# Fitting a nanobody to an acidic face of thioredoxin

This site on thioredoxin poses a mixed chemical problem. Carboxylates, which are costly to bury without polar partners, lie beside hydrophobic side chains and a strand whose backbone offers hydrogen bonds. A binder has to accommodate all of them at once. The structures and outcomes here are computed predictions, not experimental measurements.

Target sequence: MESAESFRETVASNDRVVVDYFADWCGPCEQQTPILEELAGTVDAPVLGVDTDEHNDLAAEAGVRSIPTVAVYHDGEEVERFVGVTGADEIRAALA

Starting nanobody (VHH): QVQLQESGGGLVQAGGSLRLSCAASGSIDSIYRMGWYRQAPGKEREFVATINKEGRANYADSVKGRFTISRDNAKNTVYLQMNSLKPEDTAVYYCAVREPEDGMYIYGNSYWGQGTQVTVSS

Predicted structure:
Amino acid sequence: MESAESFRETVASNDRVVVDYFADWCGPCEQQTPILEELAGTVDAPVLGVDTDEHNDLAAEAGVRSIPTVAVYHDGEEVERFVGVTGADEIRAALA
Amino acid sequence: QVQLQESGGGLVQAGGSLRLSCAASGSIDSIYRMGWYRQAPGKEREFVATINKEGRANYADSVKGRFTISRDNAKNTVYLQMNSLKPEDTAVYYCAVREPEDGMYIYGNSYWGQGTQVTVSS
């Protein structure tokens, strides 16, 4: 299964998607993790993570220059992005 | 599919030490990241330490130099050695396991333990 293809399909086919761009070496990305786990339990939107070292093509396509970055999509189009550790309330507001 | 068994919590005086253990069992083909998170009353759950399958560890700034995470891959067990404990370390400590799928992750699919209470008295 192509994980990059599955990612693109998920973003294109859902009304709302949250994407977290991260890497294993990124300490602040670990702070973002519990926030996103809690968010995923409270919203209907898929909350996805992309390892930028494994998928540098996806990070490049999104124009991600620093991590963590959280991007919010409506109907396949990015409507907002947050650079740095971001709280659940800000992300939830962007999903509305 | 994955069960996590935490142990090692308890009551300890400030400056003391505790060692937490978390044994993972079940359908564990490729656990890429194991870790510890904690939640104090009235606060959000926060990152403490993680360790990947190769042994690379990340720590929260508040615990660097005092806590050490390690893993035994043969036993699928992760440990947290907590030294120089402070009252601020008082929390329920949760073990977590994430299983990244080919560099992709779906949040909300992590496995969590039930938590173990650590109480540090002054």

Numbering is sequential along each chain, not by an antibody scheme. Substitutions are always in the binder, and the contact partners named for them belong to the target.

## CDR2 and the strand-pairing part of CDR3

Trial 1 is Thr50→Leu/Ile106→Val/Tyr107→Glu. In CDR2, Thr50 hydrogen-bonds to target Glu30. In CDR3, Ile106 grazes Val47 and Leu48, while Tyr107 bonds to Asp20 and lies against Thr33, Leu36, Glu37, Val47 and Leu48. The variant ranks far worse than the start, with no reliable pose. A carboxylate in that partly greasy, partly acidic spot is a plausible cause, though not an isolated one.

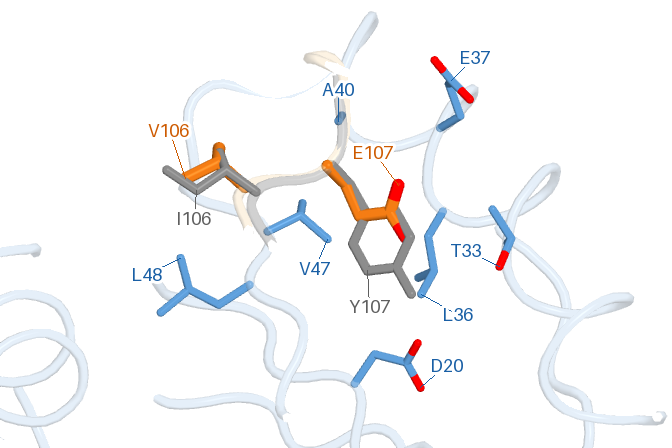
Tyr107→Glu and Ile106→Val near target Asp20, Leu36 and Val47, with old side chains gray, new ones orange and target residues blue. Here and below, any dashes link polar atoms that lie close in one sampled model; only those that persist from model to model count as bonds in the text.

Trial 2, Asn58→Tyr, replaces a CDR2 residue that hydrogen-bonds to the backbone of target Asp24. The modelled interaction gets weaker. The ring rests on Asp24 and Trp25 without that bond, and target Glu30 loses its bond to binder Thr50 and its packing with binder Arg33. The extra bulk probably disturbs this polar network.

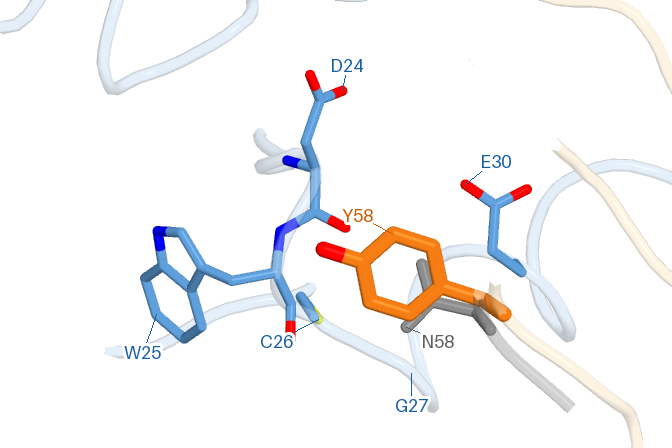
Asn58→Tyr beside target Asp24, Trp25 and Glu30.

Trial 3 makes Gly103→Lys in CDR3, where glycine pairs backbone to backbone with target Asp51. It ranks worse, and its placement is uncertain. Lysine might seem to suit the nearby acids, but the loop may need glycine's small size or unusual backbone angles.

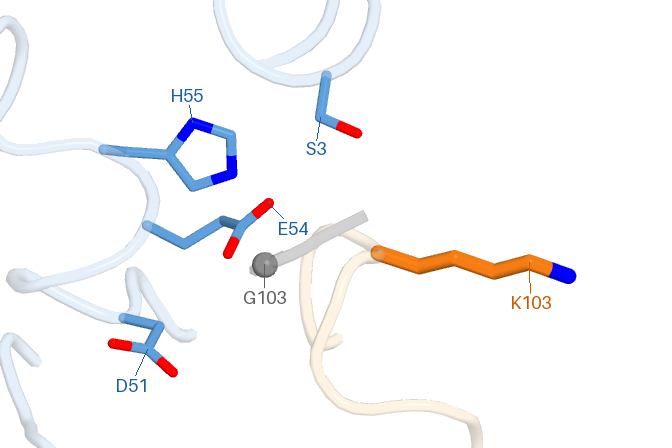
Gly103→Lys near target Asp51, Glu54 and His55.

Trial 4 combines Asn58→Tyr/Gly103→Val/Tyr105→Trp. Asn58 and Gly103 bond to target Asp24 and Asp51, respectively, while Tyr105 bonds to Glu37 and pairs with the Gly49 backbone. The modelled interaction gets much weaker, leaving no dependable structure. This agrees with the single substitutions at 58 and 103 and says little about Trp105.

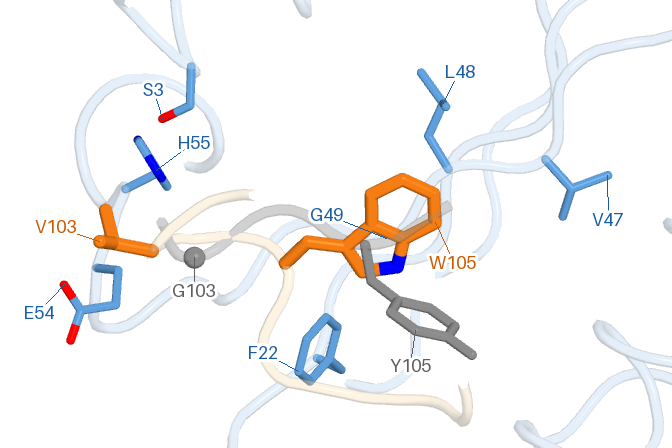
Gly103→Val and Tyr105→Trp laid onto the earlier design's pose, near target Phe22, Gly49 and His55.

Trial 5 is Thr50→Tyr/Tyr107→Trp/Gly108→Arg. Thr50 contacts target Glu30, Tyr107 sits between the Leu36 helix and the Val47 strand, and the Gly108 backbone bonds to Glu37. The result ranks far worse and cannot be placed with confidence. Every side chain grows, so crowding is possible, but none can be singled out.

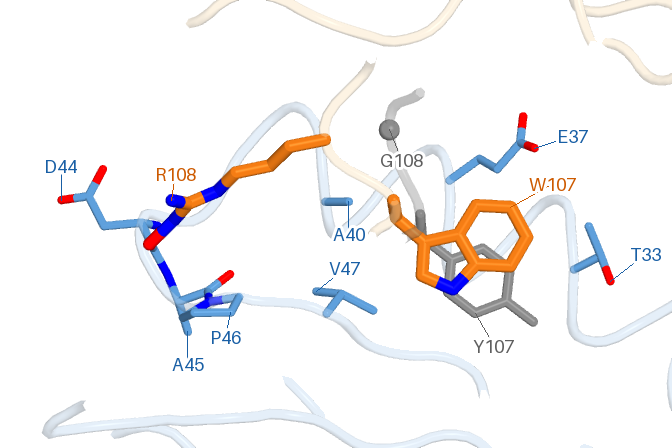
Tyr107→Trp and Gly108→Arg near target Glu37, Ala40 and Val47.

Trial 6 brings Glu101→Pro/Gly103→Pro/Asn109→Lys to CDR3. Glu101 has no steady partner, Gly103 pairs with target Asp51, and Asn109 brushes Glu37. The design ranks worse, with its pose unresolved. Proline restricts the backbone and lacks an amide hydrogen, either of which could upset this stretch.

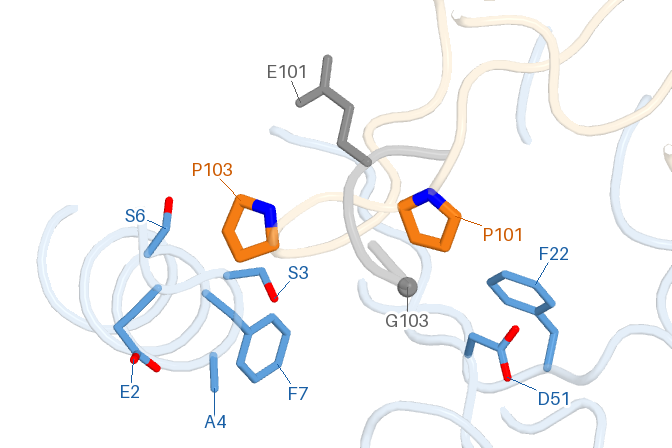
Gly103→Pro and Glu101→Pro overlaid on the earlier design's pose, near target Ser3, Phe7 and Asp51.

Trial 7 is Asn58→Tyr/Met104→Ile/Ile106→Thr. Asn58 bonds to target Asp24, Met104 nestles against Ser3, Phe7 and His55, and Ile106 skims Val47 and Leu48. The modelled interaction weakens. Ile104 keeps the same partners and Thr106 meets Leu48, but Tyr58 lies on Trp25 and Gly27, and binder Thr50 again loses its bond to Glu30. The echo of trial 2 suggests that Tyr58 contributes.

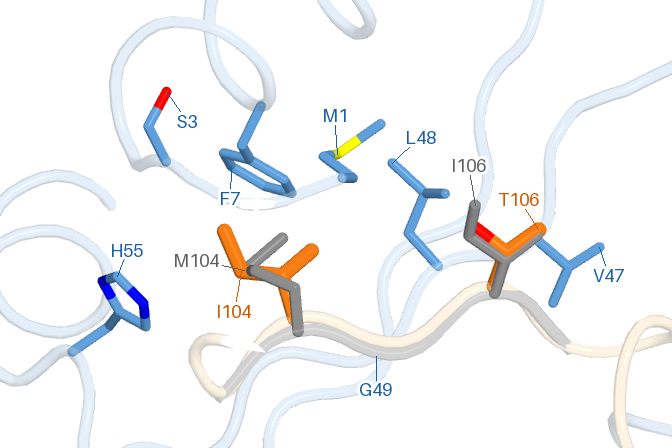
Met104→Ile and Ile106→Thr with target Phe7, Leu48 and His55.

## CDR3 at the Glu37 helix, and the acidic rim

Trial 8 makes Gly108→Pro, at the CDR3 glycine whose backbone bonds to target Glu37. It ranks far better and replaces the start as the running best. Proline gives up that bond and only grazes Glu37 and Ala40, and binder Tyr105 also loses its Glu37 bond. The binder framework, however, gains contacts: Tyr37 bonds to the Glu30 backbone, the Arg45 backbone bonds to Gln31, and Phe47 reaches Gly27. Proline's own contacts do not explain the gain; it may stiffen CDR3 in a shape that seats the whole nanobody better.

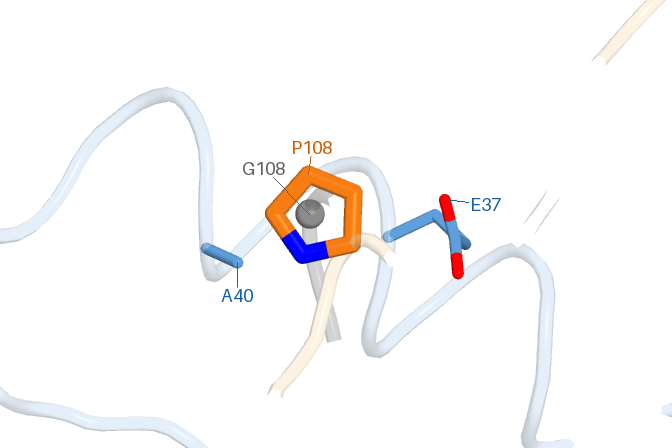
Gly108→Pro beside target Glu37 and Ala40.

Trial 9, with Pro108 carried forward, is Arg98→Leu/Glu101→Met/Gly103→Phe. In CDR3, Arg98 and Glu101 now lightly touch target Thr33 and Met1, respectively, and Gly103 still pairs with Asp51. The modelled interaction becomes far weaker, and no trustworthy pose emerges. Losing Gly103 is again a suspect, although the removed charges may matter too.

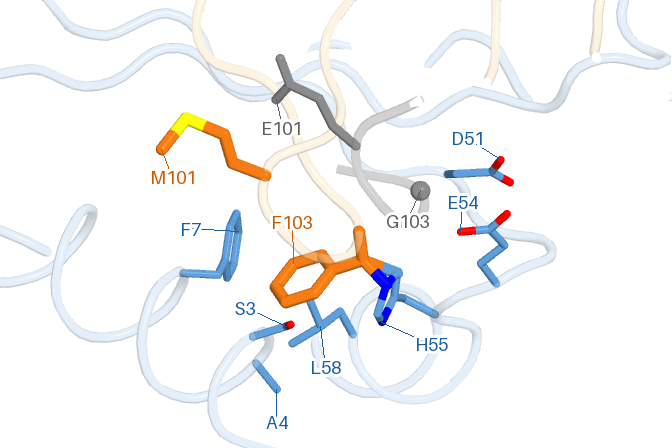
Gly103→Phe and Glu101→Met near target Phe7, Asp51 and His55.

Trial 10 is Pro108→Arg/Asn109→Ser/Ser110→Ala. Pro108 skims target Glu37, to which the Asn109 backbone and Ser110 both hydrogen-bond. It ranks far worse, without a settled pose. Alanine cannot replace the hydroxyl, and the other substitutions may loosen the loop.

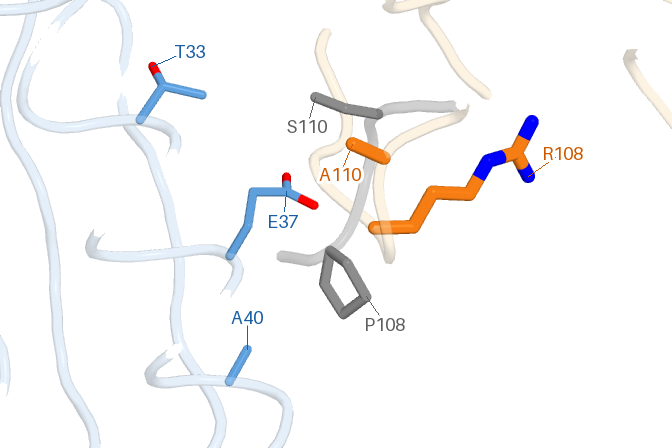
Ser110→Ala and Pro108→Arg laid onto the earlier design's pose, by target Thr33, Glu37 and Ala40.

Trial 11 combines Asn52→Ser/Asp102→Gly/Pro108→Gln. Asn52 in CDR2 bonds to target Asp24, the Asp102 backbone bonds to His55, and Pro108 brushes Glu37 and Ala40. The modelled interaction is much weaker. Gln108 bonds to the backbones of Ala40, Ala45 and Val47, but Ser52 has no steady partner, and the pose shifts: binder Arg33 trades its salt bridges with Asp24 and Glu30 for one with Glu37. The new contacts apparently fail to repay the loss of the original arrangement.

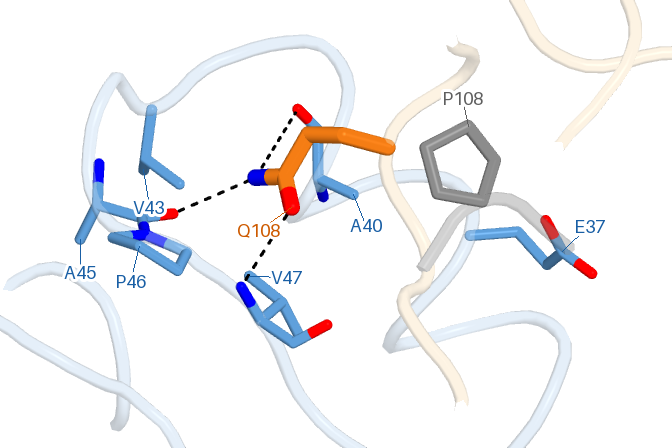
Pro108→Gln with target Ala40, Ala45, Pro46 and Val47.

Trial 12 is Tyr32→Lys/Asp102→Ala/Tyr107→Ile. Tyr32 in CDR1 bonds to target Asp24, the Asp102 backbone to His55, and Tyr107 to Asp20. This one ranks worse, even though Lys32 forms salt bridges with Asp24, Asp51 and Glu54, and Ala102 keeps the backbone bond. Ile107 retains its packing partners but loses Asp20, and binder Asn52 loses Asp24. The missing ring at 107 or the disturbance around Asp24 may outweigh the added charge pairing.

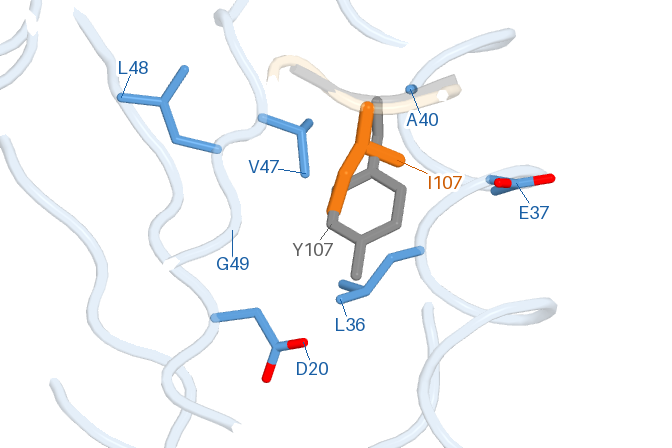
Tyr107→Ile among target Asp20, Leu36, Val47 and Leu48.

## The hydrophobic contacts of CDR3 and their neighbours

Trial 13 makes Asn58→His/Met104→Tyr/Ser110→Asn. Asn58 bonds to target Asp24 and Glu30, Met104 fills the patch formed by Met1, Ser3, Ala4, Phe7 and His55, and Ser110 bonds to Glu37. It ranks far worse, with no reliable geometry to inspect. Rings may fit poorly at 58 or 104, but the effects cannot be separated.

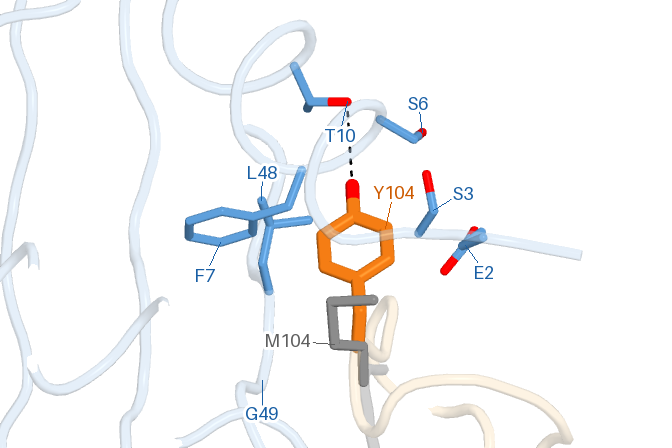
Met104→Tyr near target Ser3, Phe7 and Leu48.

Trial 14 is Tyr105→Ile/Tyr107→Trp/Ser110→Asp. Tyr105 lies on target Phe22 and Gly49, Tyr107 bonds to Asp20 from between helix and strand, and Ser110 bonds to Glu37. The modelled interaction gets stronger, and all three substitutions join the running best. Ile105 still meets Phe22, Trp107 covers Leu36, Glu37, Val47 and Leu48, and both keep their backbone pairing with the strand. Asp110 bonds to Glu37 through its backbone, despite their like charges. The Asp20 bond is evidently dispensable here, and better hydrophobic fit may explain the gain. Trp107 also appears in trial 5, so the accompanying residues matter.

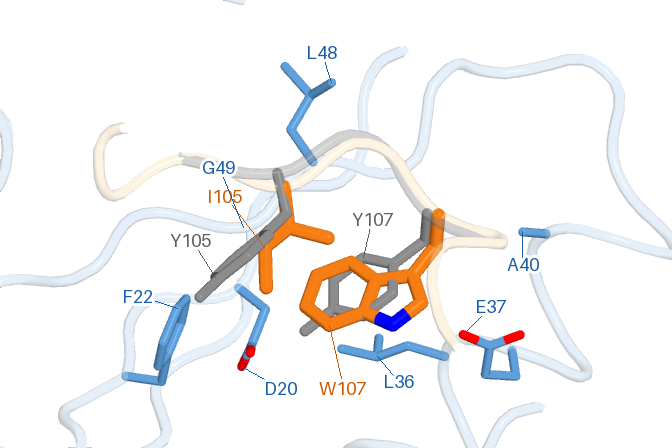
Tyr107→Trp and Tyr105→Ile against target Phe22, Leu36 and Leu48.

Trial 15 combines Tyr32→His/Arg56→Thr/Met104→Leu. Tyr32 bonds to and rests on target Asp24, Arg56 in CDR2 grazes Asp24 and Trp25, and Met104 contacts Ser3, Phe7 and His55. The variant ranks better and becomes the running best. His32 keeps the hydrogen bond and Thr56 stays peripheral, while Leu104 adds Met1 and Val50 and binder Ile105 settles against Gly49. Snugger packing by leucine is a reasonable guess, though no trial tests it alone.

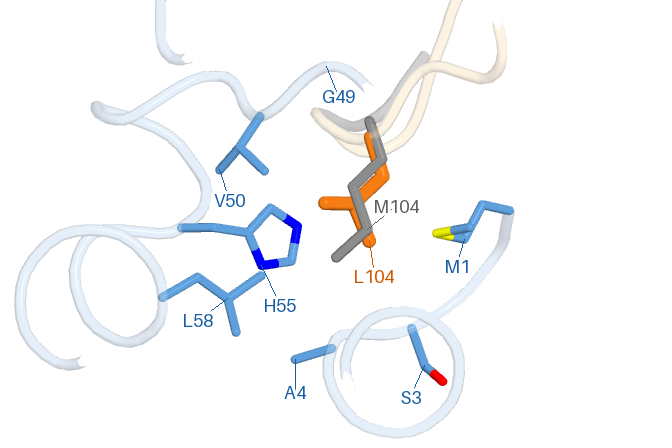
Met104→Leu with target Met1, Ser3, Val50 and His55.

Trial 16, Asn109→Met, changes a CDR3 residue whose backbone bonds to target Glu37. The modelled interaction gets far weaker, and the pose becomes uncertain. A backbone contact does not explain such dependence on the side chain; asparagine may help shape the turn after binder Pro108.

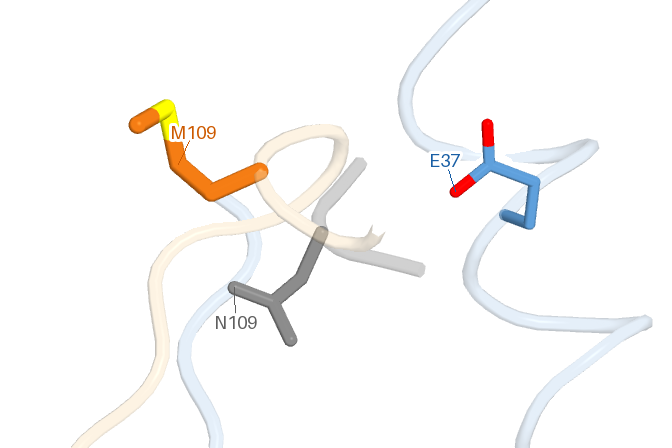
Asn109→Met beside target Glu37.

## The interface as a whole

The overall best is the design from trial 15, which ranks far better than the start and has a confidently predicted interface. It carries Tyr32→His/Arg56→Thr/Met104→Leu/Tyr105→Ile/Tyr107→Trp/Gly108→Pro/Ser110→Asp.

Final sequence: QVQLQESGGGLVQAGGSLRLSCAASGSIDSIHRMGWYRQAPGKEREFVATINKEGTANYADSVKGRFTISRDNAKNTVYLQMNSLKPEDTAVYYCAVREPEDGLIIWPNDYWGQGTQVTVSS

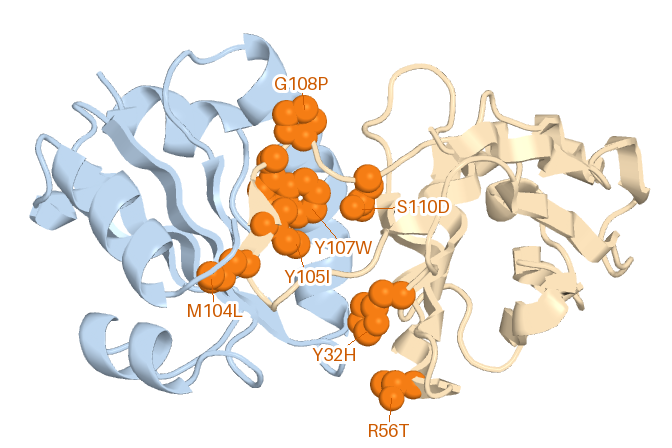
The final complex, with the target pale blue, the binder pale orange and side chains that differ from the start as orange spheres.

The predictions favor a CDR3 whose backbone at 103, 105 and 107 pairs with target Asp51, Gly49 and Val47. Its shape seems to depend on Gly103, Pro108 and Asn109, each supported by a single-substitution trial. On evidence from combined substitutions, they also favor aliphatic side chains at 104 and 105, against target Phe7 and Phe22, and a large aromatic at 107, against Leu36 and Leu48.

Around target Asp24 and Glu30, the favored binder keeps the Arg33 salt bridges and compact polar residues at 50, 52 and 58, while framework Tyr37, Phe47 and Trp112 lie along the target helix. The predictions argue against tyrosine at 58, methionine at 109, replacing Gly103 or Pro108 and, less directly, an acid at 107. They give no support to adding positive charge simply because the target is acidic: every variant that introduces lysine or arginine ranks worse than the running best.